Designing a minibinder for a Providencia helix-turn-helix protein

How does a small protein hold on to a surface that mixes aromatic rings, exposed backbone and positive charges? Rings invite nonpolar cover, while backbone and charged groups need well-placed partners to repay the water they shed. Such a site is offered by the target, a DNA-binding helix-turn-helix protein from Providencia. All structures and outcomes here are predictions from a structural model, plausible but unverified by measurement.

Target sequence: MDKHVYCEYFNVIGDGENLYKNLTSKQQLSLIIGRQIYFIRKARCMTGKQLGEQLNVSQQQISRYENGVCHIDVDTLIRLLYILDMPIDQFFSQVSVRLSQQFPATYAKYHSLFIPVVDSSNNEYRLIKSKG

Starting design, a 94-residue minibinder: QSEEERISRWILEIHVTDKNINLLSSGYGVVELSRKEIKERLAEIKKEAEAKGIEVQDDDDEDDEDPDFLNLALFYEGPDGKEYAEFIFLRKIQ

Predicted structure:
Amino acid sequence: MDKHVYCEYFNVIGDGENLYKNLTSKQQLSLIIGRQIYFIRKARCMTGKQLGEQLNVSQQQISRYENGVCHIDVDTLIRLLYILDMPIDQFFSQVSVRLSQQFPATYAKYHSLFIPVVDSSNNEYRLIKSKG
Amino acid sequence: QSEEERISRWILEIHVTDKNINLLSSGYGVVELSRKEIKERLAEIKKEAEAKGIEVQDDDDEDDEDPDFLNLALFYEGPDGKEYAEFIFLRKIQ
């Protein structure tokens, strides 16, 4: 669907992107992680209630995770990705791409953590030309 | 009148991905509407999508819904024959 259709539905009055740029790098990272969880959950046809039941938390707590408004413990994130059948390396690769597109300054801060082993191996010069 | 009818500021996010959740595009906006009006707009989008045979996913469990986070997900086949996911987020700023 064309993004311009939603401007009619919602009477958009301004660019929301600037509001997110006032968030700290930590908050921006939490937001990207949470949105990625939401996208995966929806793609698996799983409701927030169903995911909450498997994690033994409320649907509201799932929403808080997905909005990036509360921290997700590392063990909880591992359990989330297991339930959602998402490999953790693939998840963070997708987070890296999102972060580079949405919050490039925060991406630059953490970029060295997302460089795959292939970037540091026999294809380094080709990987310099890839997004990362 | 009620909190549901109180005009508030919301961030609108529109995200389009391929079927593997690789991000293809994002859009952002600021919206000044009540929660009631946003729900009406999302219901209109859902109705139009379903009339076209587009799969729509909202959060089915309405009893425990986060009142400050409203959303809709659409799953469709594009004119190129490829599958896409489109996510609509509204998050209250205050």

Each step mutates the parent, the best binder so far. Residues belong to the binder unless marked as the target's.

1. Problem: Would G27V/E44G/L90M be preferred over the parent for engaging the target? Solution: No; neither is predicted to bind better, so the parent stays. In strand 2, V27 adds a side chain against target K3, and M90 covers target F10 as leucine does. In helix 1, however, G44 nearly loses touch with target Y9, and E48 loses its hydrogen bond to that ring's residue. Gains and losses may cancel.

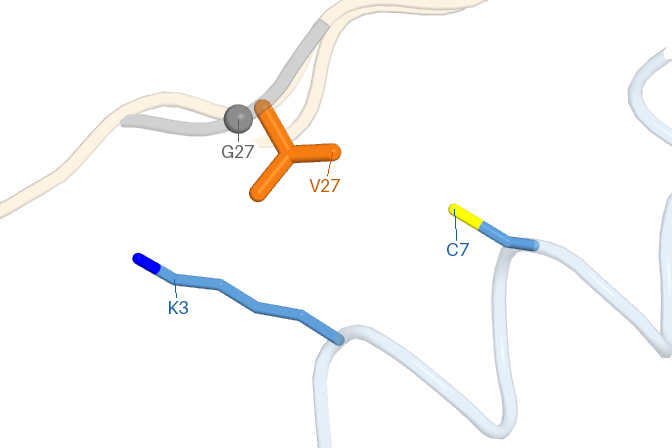
G27V beside target K3 and C7, with the old side chain gray, the new one orange and target residues blue. Dashes in these pictures mark polar contacts in a single prediction; the text goes by what most predictions agree on, which may be fewer bonds.

2. Problem: Say whether L33V/L42M/I93S hurts or helps predicted binding. Solution: It hurts greatly and is dropped. In the parent, L33 in strand 2 and L42 in helix 1 both meet target F10, while loop residue I93 rests on target L19. The variant cannot be placed reliably, so disrupted nonpolar packing is only an inference.

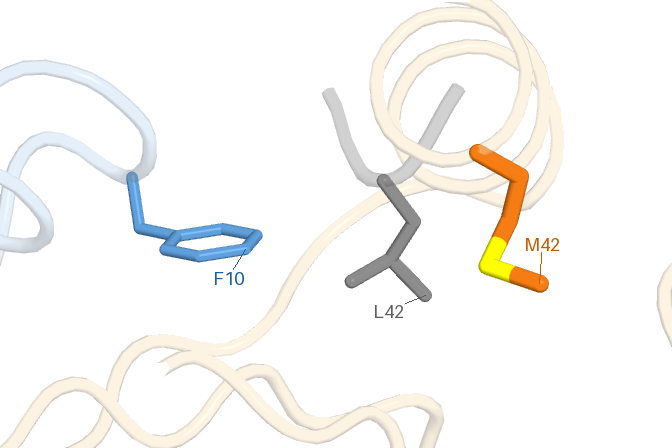
L42M near target F10, overlaid on the parent's pose.

3. Problem: Is S26Q/N71Y expected to keep, gain or lose binding? Solution: It is likely to lose a great deal, and the parent stays. Originally S26 hydrogen-bonds to target K3 and Q102, and N71 in strand 3 to target Y38. Larger side chains may spoil these pairings, but no dependable structure emerges to confirm it.

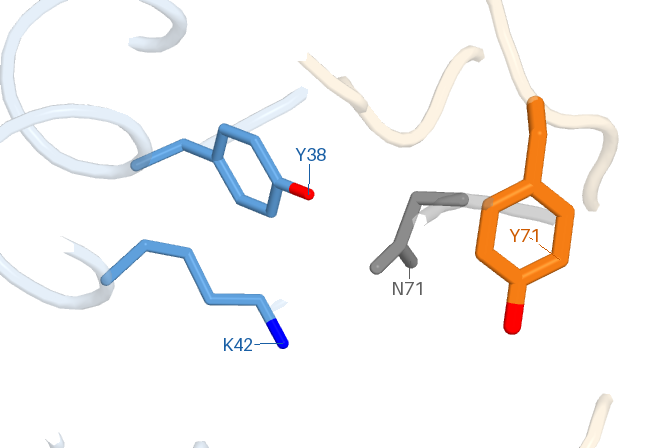
N71Y near target Y38 and K42, overlaid on the parent's pose.

4. Problem: Tell me whether H15Y/G27Q/E86I leaves predicted binding better or worse. Solution: Far worse, so it is discarded. The parent's H15 in strand 1 touches target F39, G27 grazes target K3, and E86 in strand 4 hydrogen-bonds to target M1 and Y6. Isoleucine's side chain cannot make those bonds, but the variant's placement is too uncertain to assign blame.

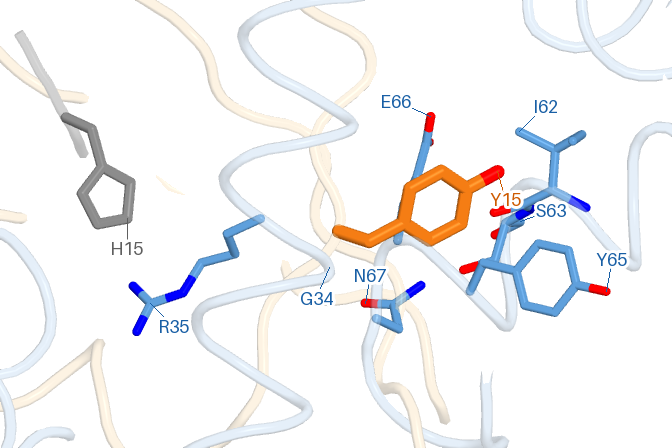
H15Y overlaid on the parent's pose, with target residues including R35, Y65 and N67.

5. Problem: Could you say whether V30L/Y76N/L90R is favorable for binding? Solution: No, it is predicted to be very unfavorable and is dropped. V30 pairs its backbone with the target strand at I13 and G14, Y76 skims target M1, and L90 contacts target F10. No trustworthy arrangement is found for the variant; arginine's charge may suit the F10 patch poorly.

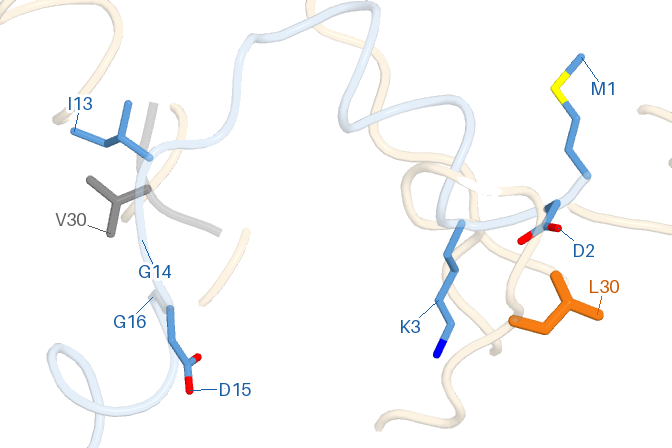
V30L overlaid on the parent's pose, with target residues including I13 and G14.

6. Problem: Would H15E/V30L/Q57V be preferred over the parent? Solution: No, the parent is predicted to bind far better and stays. The mutations put an acid where histidine meets target F39 and replace loop residue Q57, which contacts target K42 and C45. Again the binding mode is unresolved. V30L recurs, and leucine favors strands less than valine, but it is never tested alone.

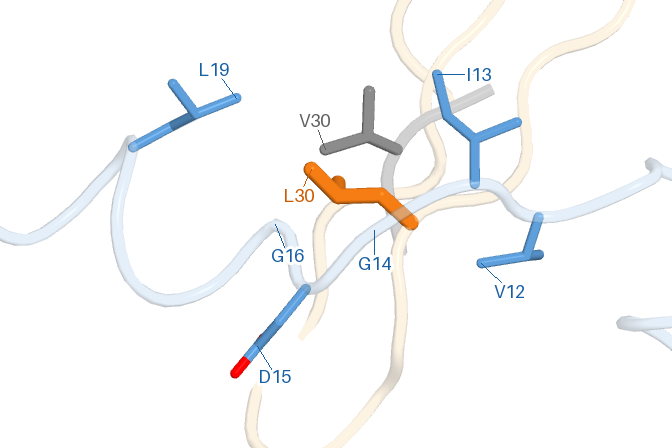
V30L overlaid on the parent's pose, with target V12 through G16 and L19.

7. Problem: Say whether H15Y/G27V hurts or helps predicted binding. Solution: It helps and becomes the parent. Y15 keeps the contact with target F39 using a larger ring, V27 reaches target K3, and S25 gains a hydrogen bond to that lysine. Added packing plausibly outweighs the hydrogen bonds lost from E86 and R91. Both mutations appear earlier with other partners and no gain, so context matters.

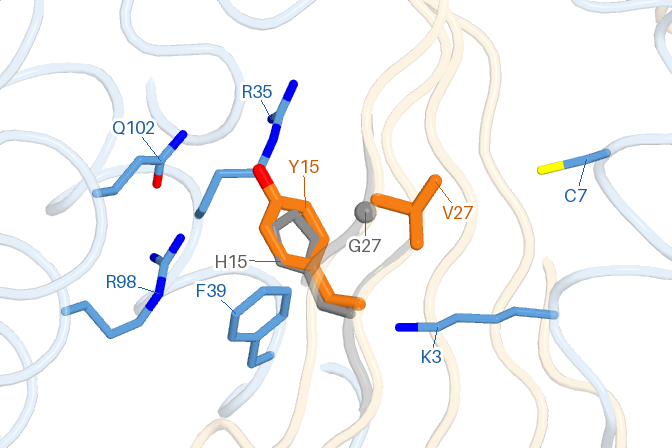
H15Y/G27V with target residues including K3, C7, R35 and F39.

8. Problem: Is E48D/I54M expected to keep, gain or lose binding? Solution: It is likely to gain, and both mutations are carried forward. The shorter D48 in helix 1 still hydrogen-bonds to target Y9, while the faint contact of loop position 54 shifts from target M1 to Y6. L12 gains target C7, but S25 loses its bond. These small changes do not clearly explain the improvement.

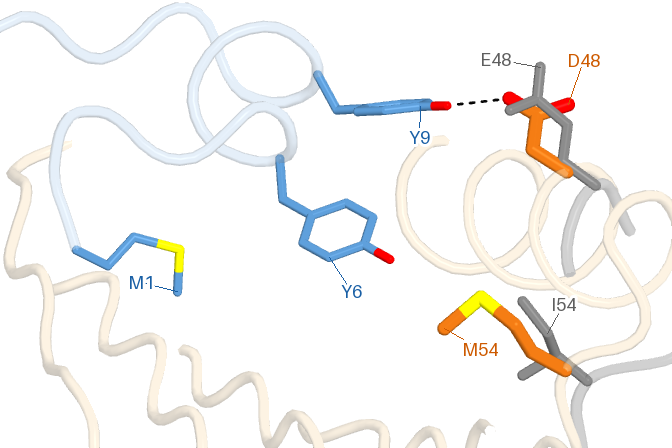
E48D/I54M with target M1, Y6 and Y9.

9. Problem: Tell me whether L23P/Y28I/D64E leaves predicted binding better or worse. Solution: Better, and this is the new parent. I28 gives up tyrosine's hydrogen bond to target Q102 but pairs its backbone with target G16, perhaps because branched isoleucine favors a strand. In the loops, P23 trades target Q101 and Q102 for V97 while keeping R98, and position 64 moves its backbone bond from target Q60 to Q59. I14 and V27 also gain target C7, and D61 bonds to target T47. No single mutation can claim the gain.

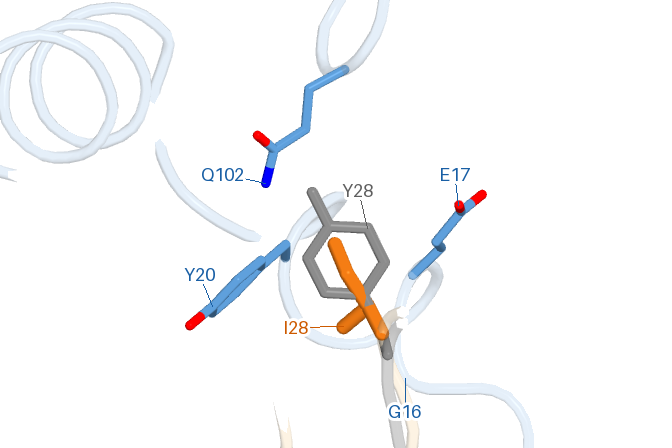
Y28I with target G16, E17, Y20 and Q102.

10. Problem: Is V16T/I45V a favorable change for binding? Solution: No, it is predicted to be unfavorable, and the parent stays. T16 turns a light touch on target H4 into a hydrogen bond. V45 still meets target Y6, Y9 and F10, but with one carbon fewer it may fill that aromatic cluster less well. R41 also loses packing against target Y9, and D61 its bond to target T47.

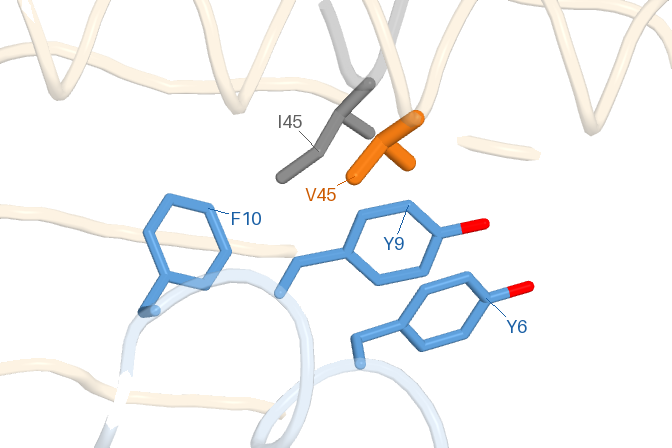
I45V with target Y6, Y9 and F10.

11. Problem: Would E62D/E65A be preferred over the parent? Solution: No, the parent is predicted to bind better and is kept. In the acidic loop, the shorter D62 loses glutamate's contact with target Q59. A65, replacing a residue with no lasting contact, only brushes target Q59 and Q60. Lost reach and one less negative charge may both contribute.

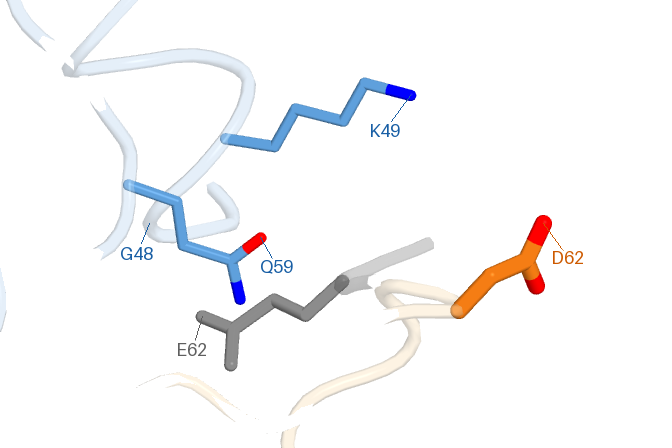
E62D with target G48, K49 and Q59.

12. Problem: Say whether G29V/E65A hurts or helps predicted binding. Solution: It hurts and is dropped. G29 lies lightly along target V12 and G14 through G16; valine settles against V12, while position 65 stays unengaged. E32 gains backbone pairing with target N11, but V30 loses packing with target G14, L42 leaves target F10, and D59 loses its salt bridge to target K42. The added bulk may displace the strand.

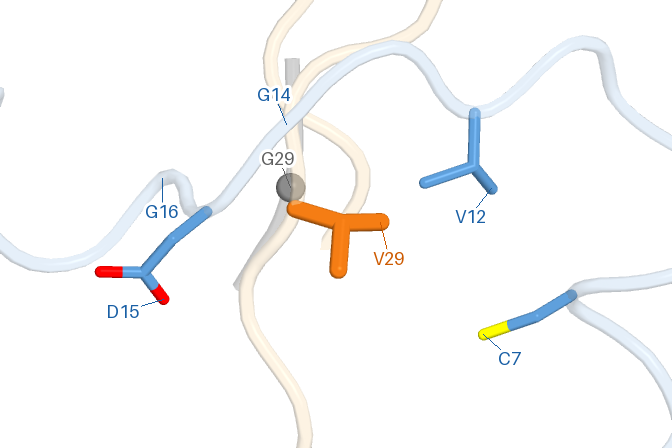
G29V with target C7, V12, G14, D15 and G16.

13. Problem: Is Y15D/G29H/F89W expected to keep, gain or lose binding? Solution: It is likely to lose heavily, so the parent stays. D15 still touches target F39 and forms a salt bridge with target R98, but leaves target R35. H29 meets target V12. In strand 4, W89 keeps target R35 but loses phenylalanine's contacts with target Y38 and F39, and E13 lets go of target Y20. The new ion pair apparently cannot repay these losses.

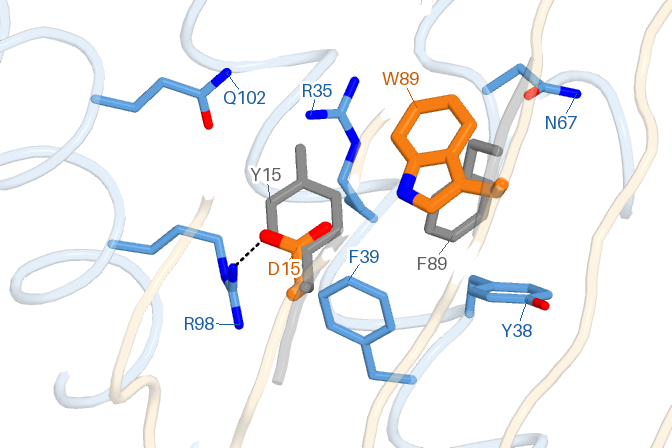
Y15D/F89W with target residues including R35, Y38, F39 and R98.

14. Problem: Tell me whether D63E/F87T leaves predicted binding better or worse. Solution: Neither; it looks about equal, and the parent is kept. E63 exchanges a salt bridge with target K49 for a hydrogen bond to its backbone and adds contact with target Q59. T87 loses target K42 but retains Y38 and F39, suggesting that a ring is dispensable here in this combination.

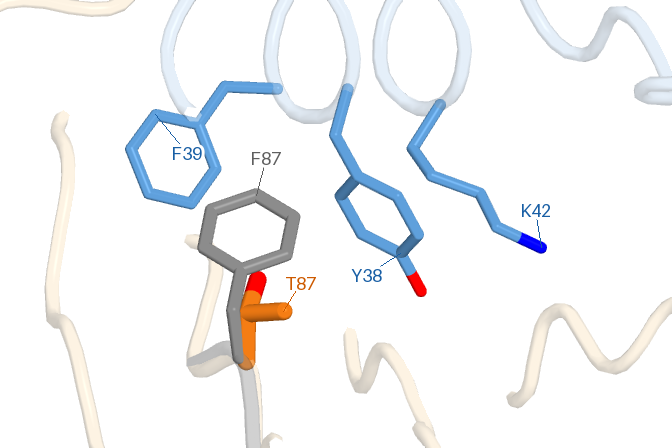
F87T with target Y38, F39 and K42.

15. Problem: Could you say whether V16Q/L72V/F87A is favorable for binding? Solution: No, it is predicted to be strongly unfavorable and is discarded. Q16 loses valine's faint contact with target H4, and position 72 stays marginal beside target Y38. A87 touches the same target rings as T87, so its contacts alone do not explain the drop. Thinner packing may matter, as may I14 and V27 leaving target C7.

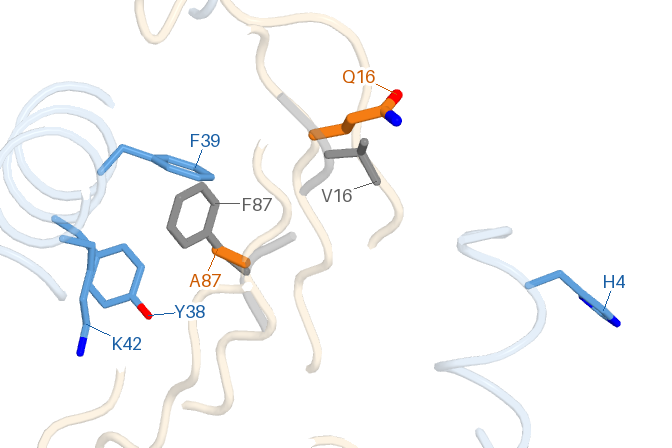
F87A/V16Q with target H4, Y38, F39 and K42.

16. Problem: Would Y15D/E86Q be preferred over the parent? Solution: No, the parent is predicted to bind far better and stays. D15 again trades target R35 for a salt bridge with target R98. Q86 only skims target Y6, where glutamate sits firmly, and D48 switches its hydrogen bond from target Y9 to Y6. A second large loss involving Y15D suggests, without proof, that a ring suits target F39 better than an acid.

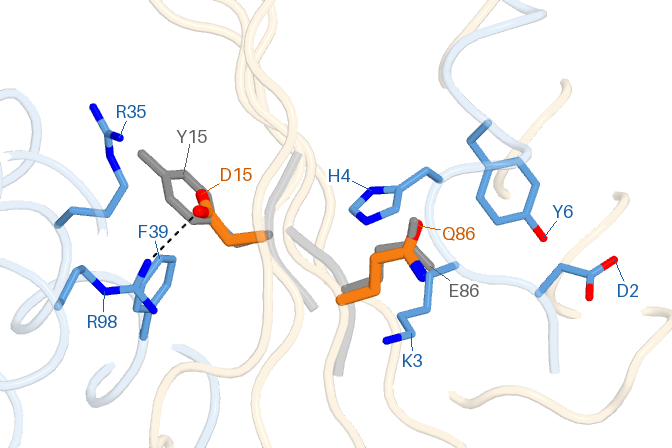
Y15D/E86Q with target residues including Y6, R35, F39 and R98.

17. Problem: Say whether D61K/N71V hurts or helps predicted binding. Solution: It hurts and is dropped. K61 loses aspartate's contacts with target T47 and K49, possibly through repulsion by that lysine, although E62 takes over the bond to T47. V71 still touches target Y38 but cannot supply asparagine's hydrogen bond.

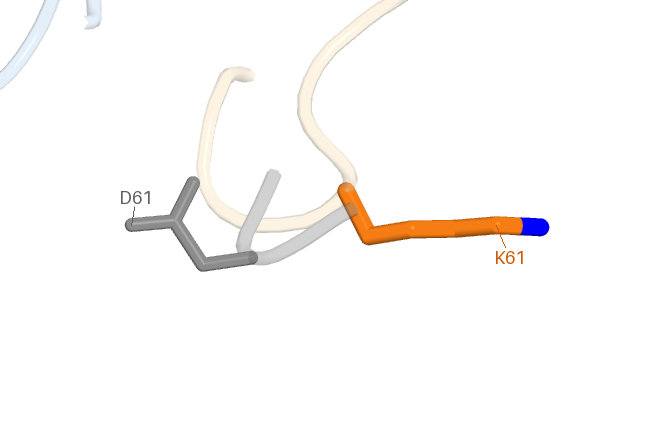
D61K, with the parent overlaid on the variant's pose and no target residue close enough to draw.

The best design comes from step 9 and carries H15Y/L23P/G27V/Y28I/E48D/I54M/D64E. It is predicted to bind far better than the starting design, with a confidently modelled interface.

Final sequence: QSEEERISRWILEIYVTDKNINPLSSVIGVVELSRKEIKERLAEIKKDAEAKGMEVQDDDDEDEEDPDFLNLALFYEGPDGKEYAEFIFLRKIQ

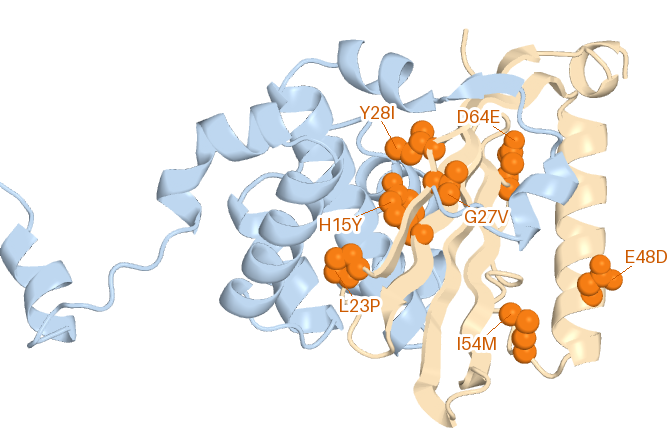
The final complex, with the target pale blue, the binder pale orange and side chains changed from the start as orange spheres.

What does this target want? Since mutations always come in groups, preferences at single positions remain inferences. The predictions favor nonpolar cover of target Y6 and F10, chiefly from L33, L42, I45, I88 and L90, and aromatic rings at 15 and 89 against target R35 and F39. They favor branched residues at 27, 28 and 30, with glycine at 29, so that strand 2 pairs with target I13, G14 and G16. Polar partners complete the interface: E13 for target Y20 and R35, D48 for target Y9, N71 for target Y38, and an acidic loop for target R41, K42 and K49.

The predictions weigh against acids at 15, bulk at 29, leucine at 30, tryptophan at 89, smaller or charged side chains around target F10, and lysine at 61. An extra hydrogen bond or salt bridge does not ensure better predicted binding when packing is lost alongside it.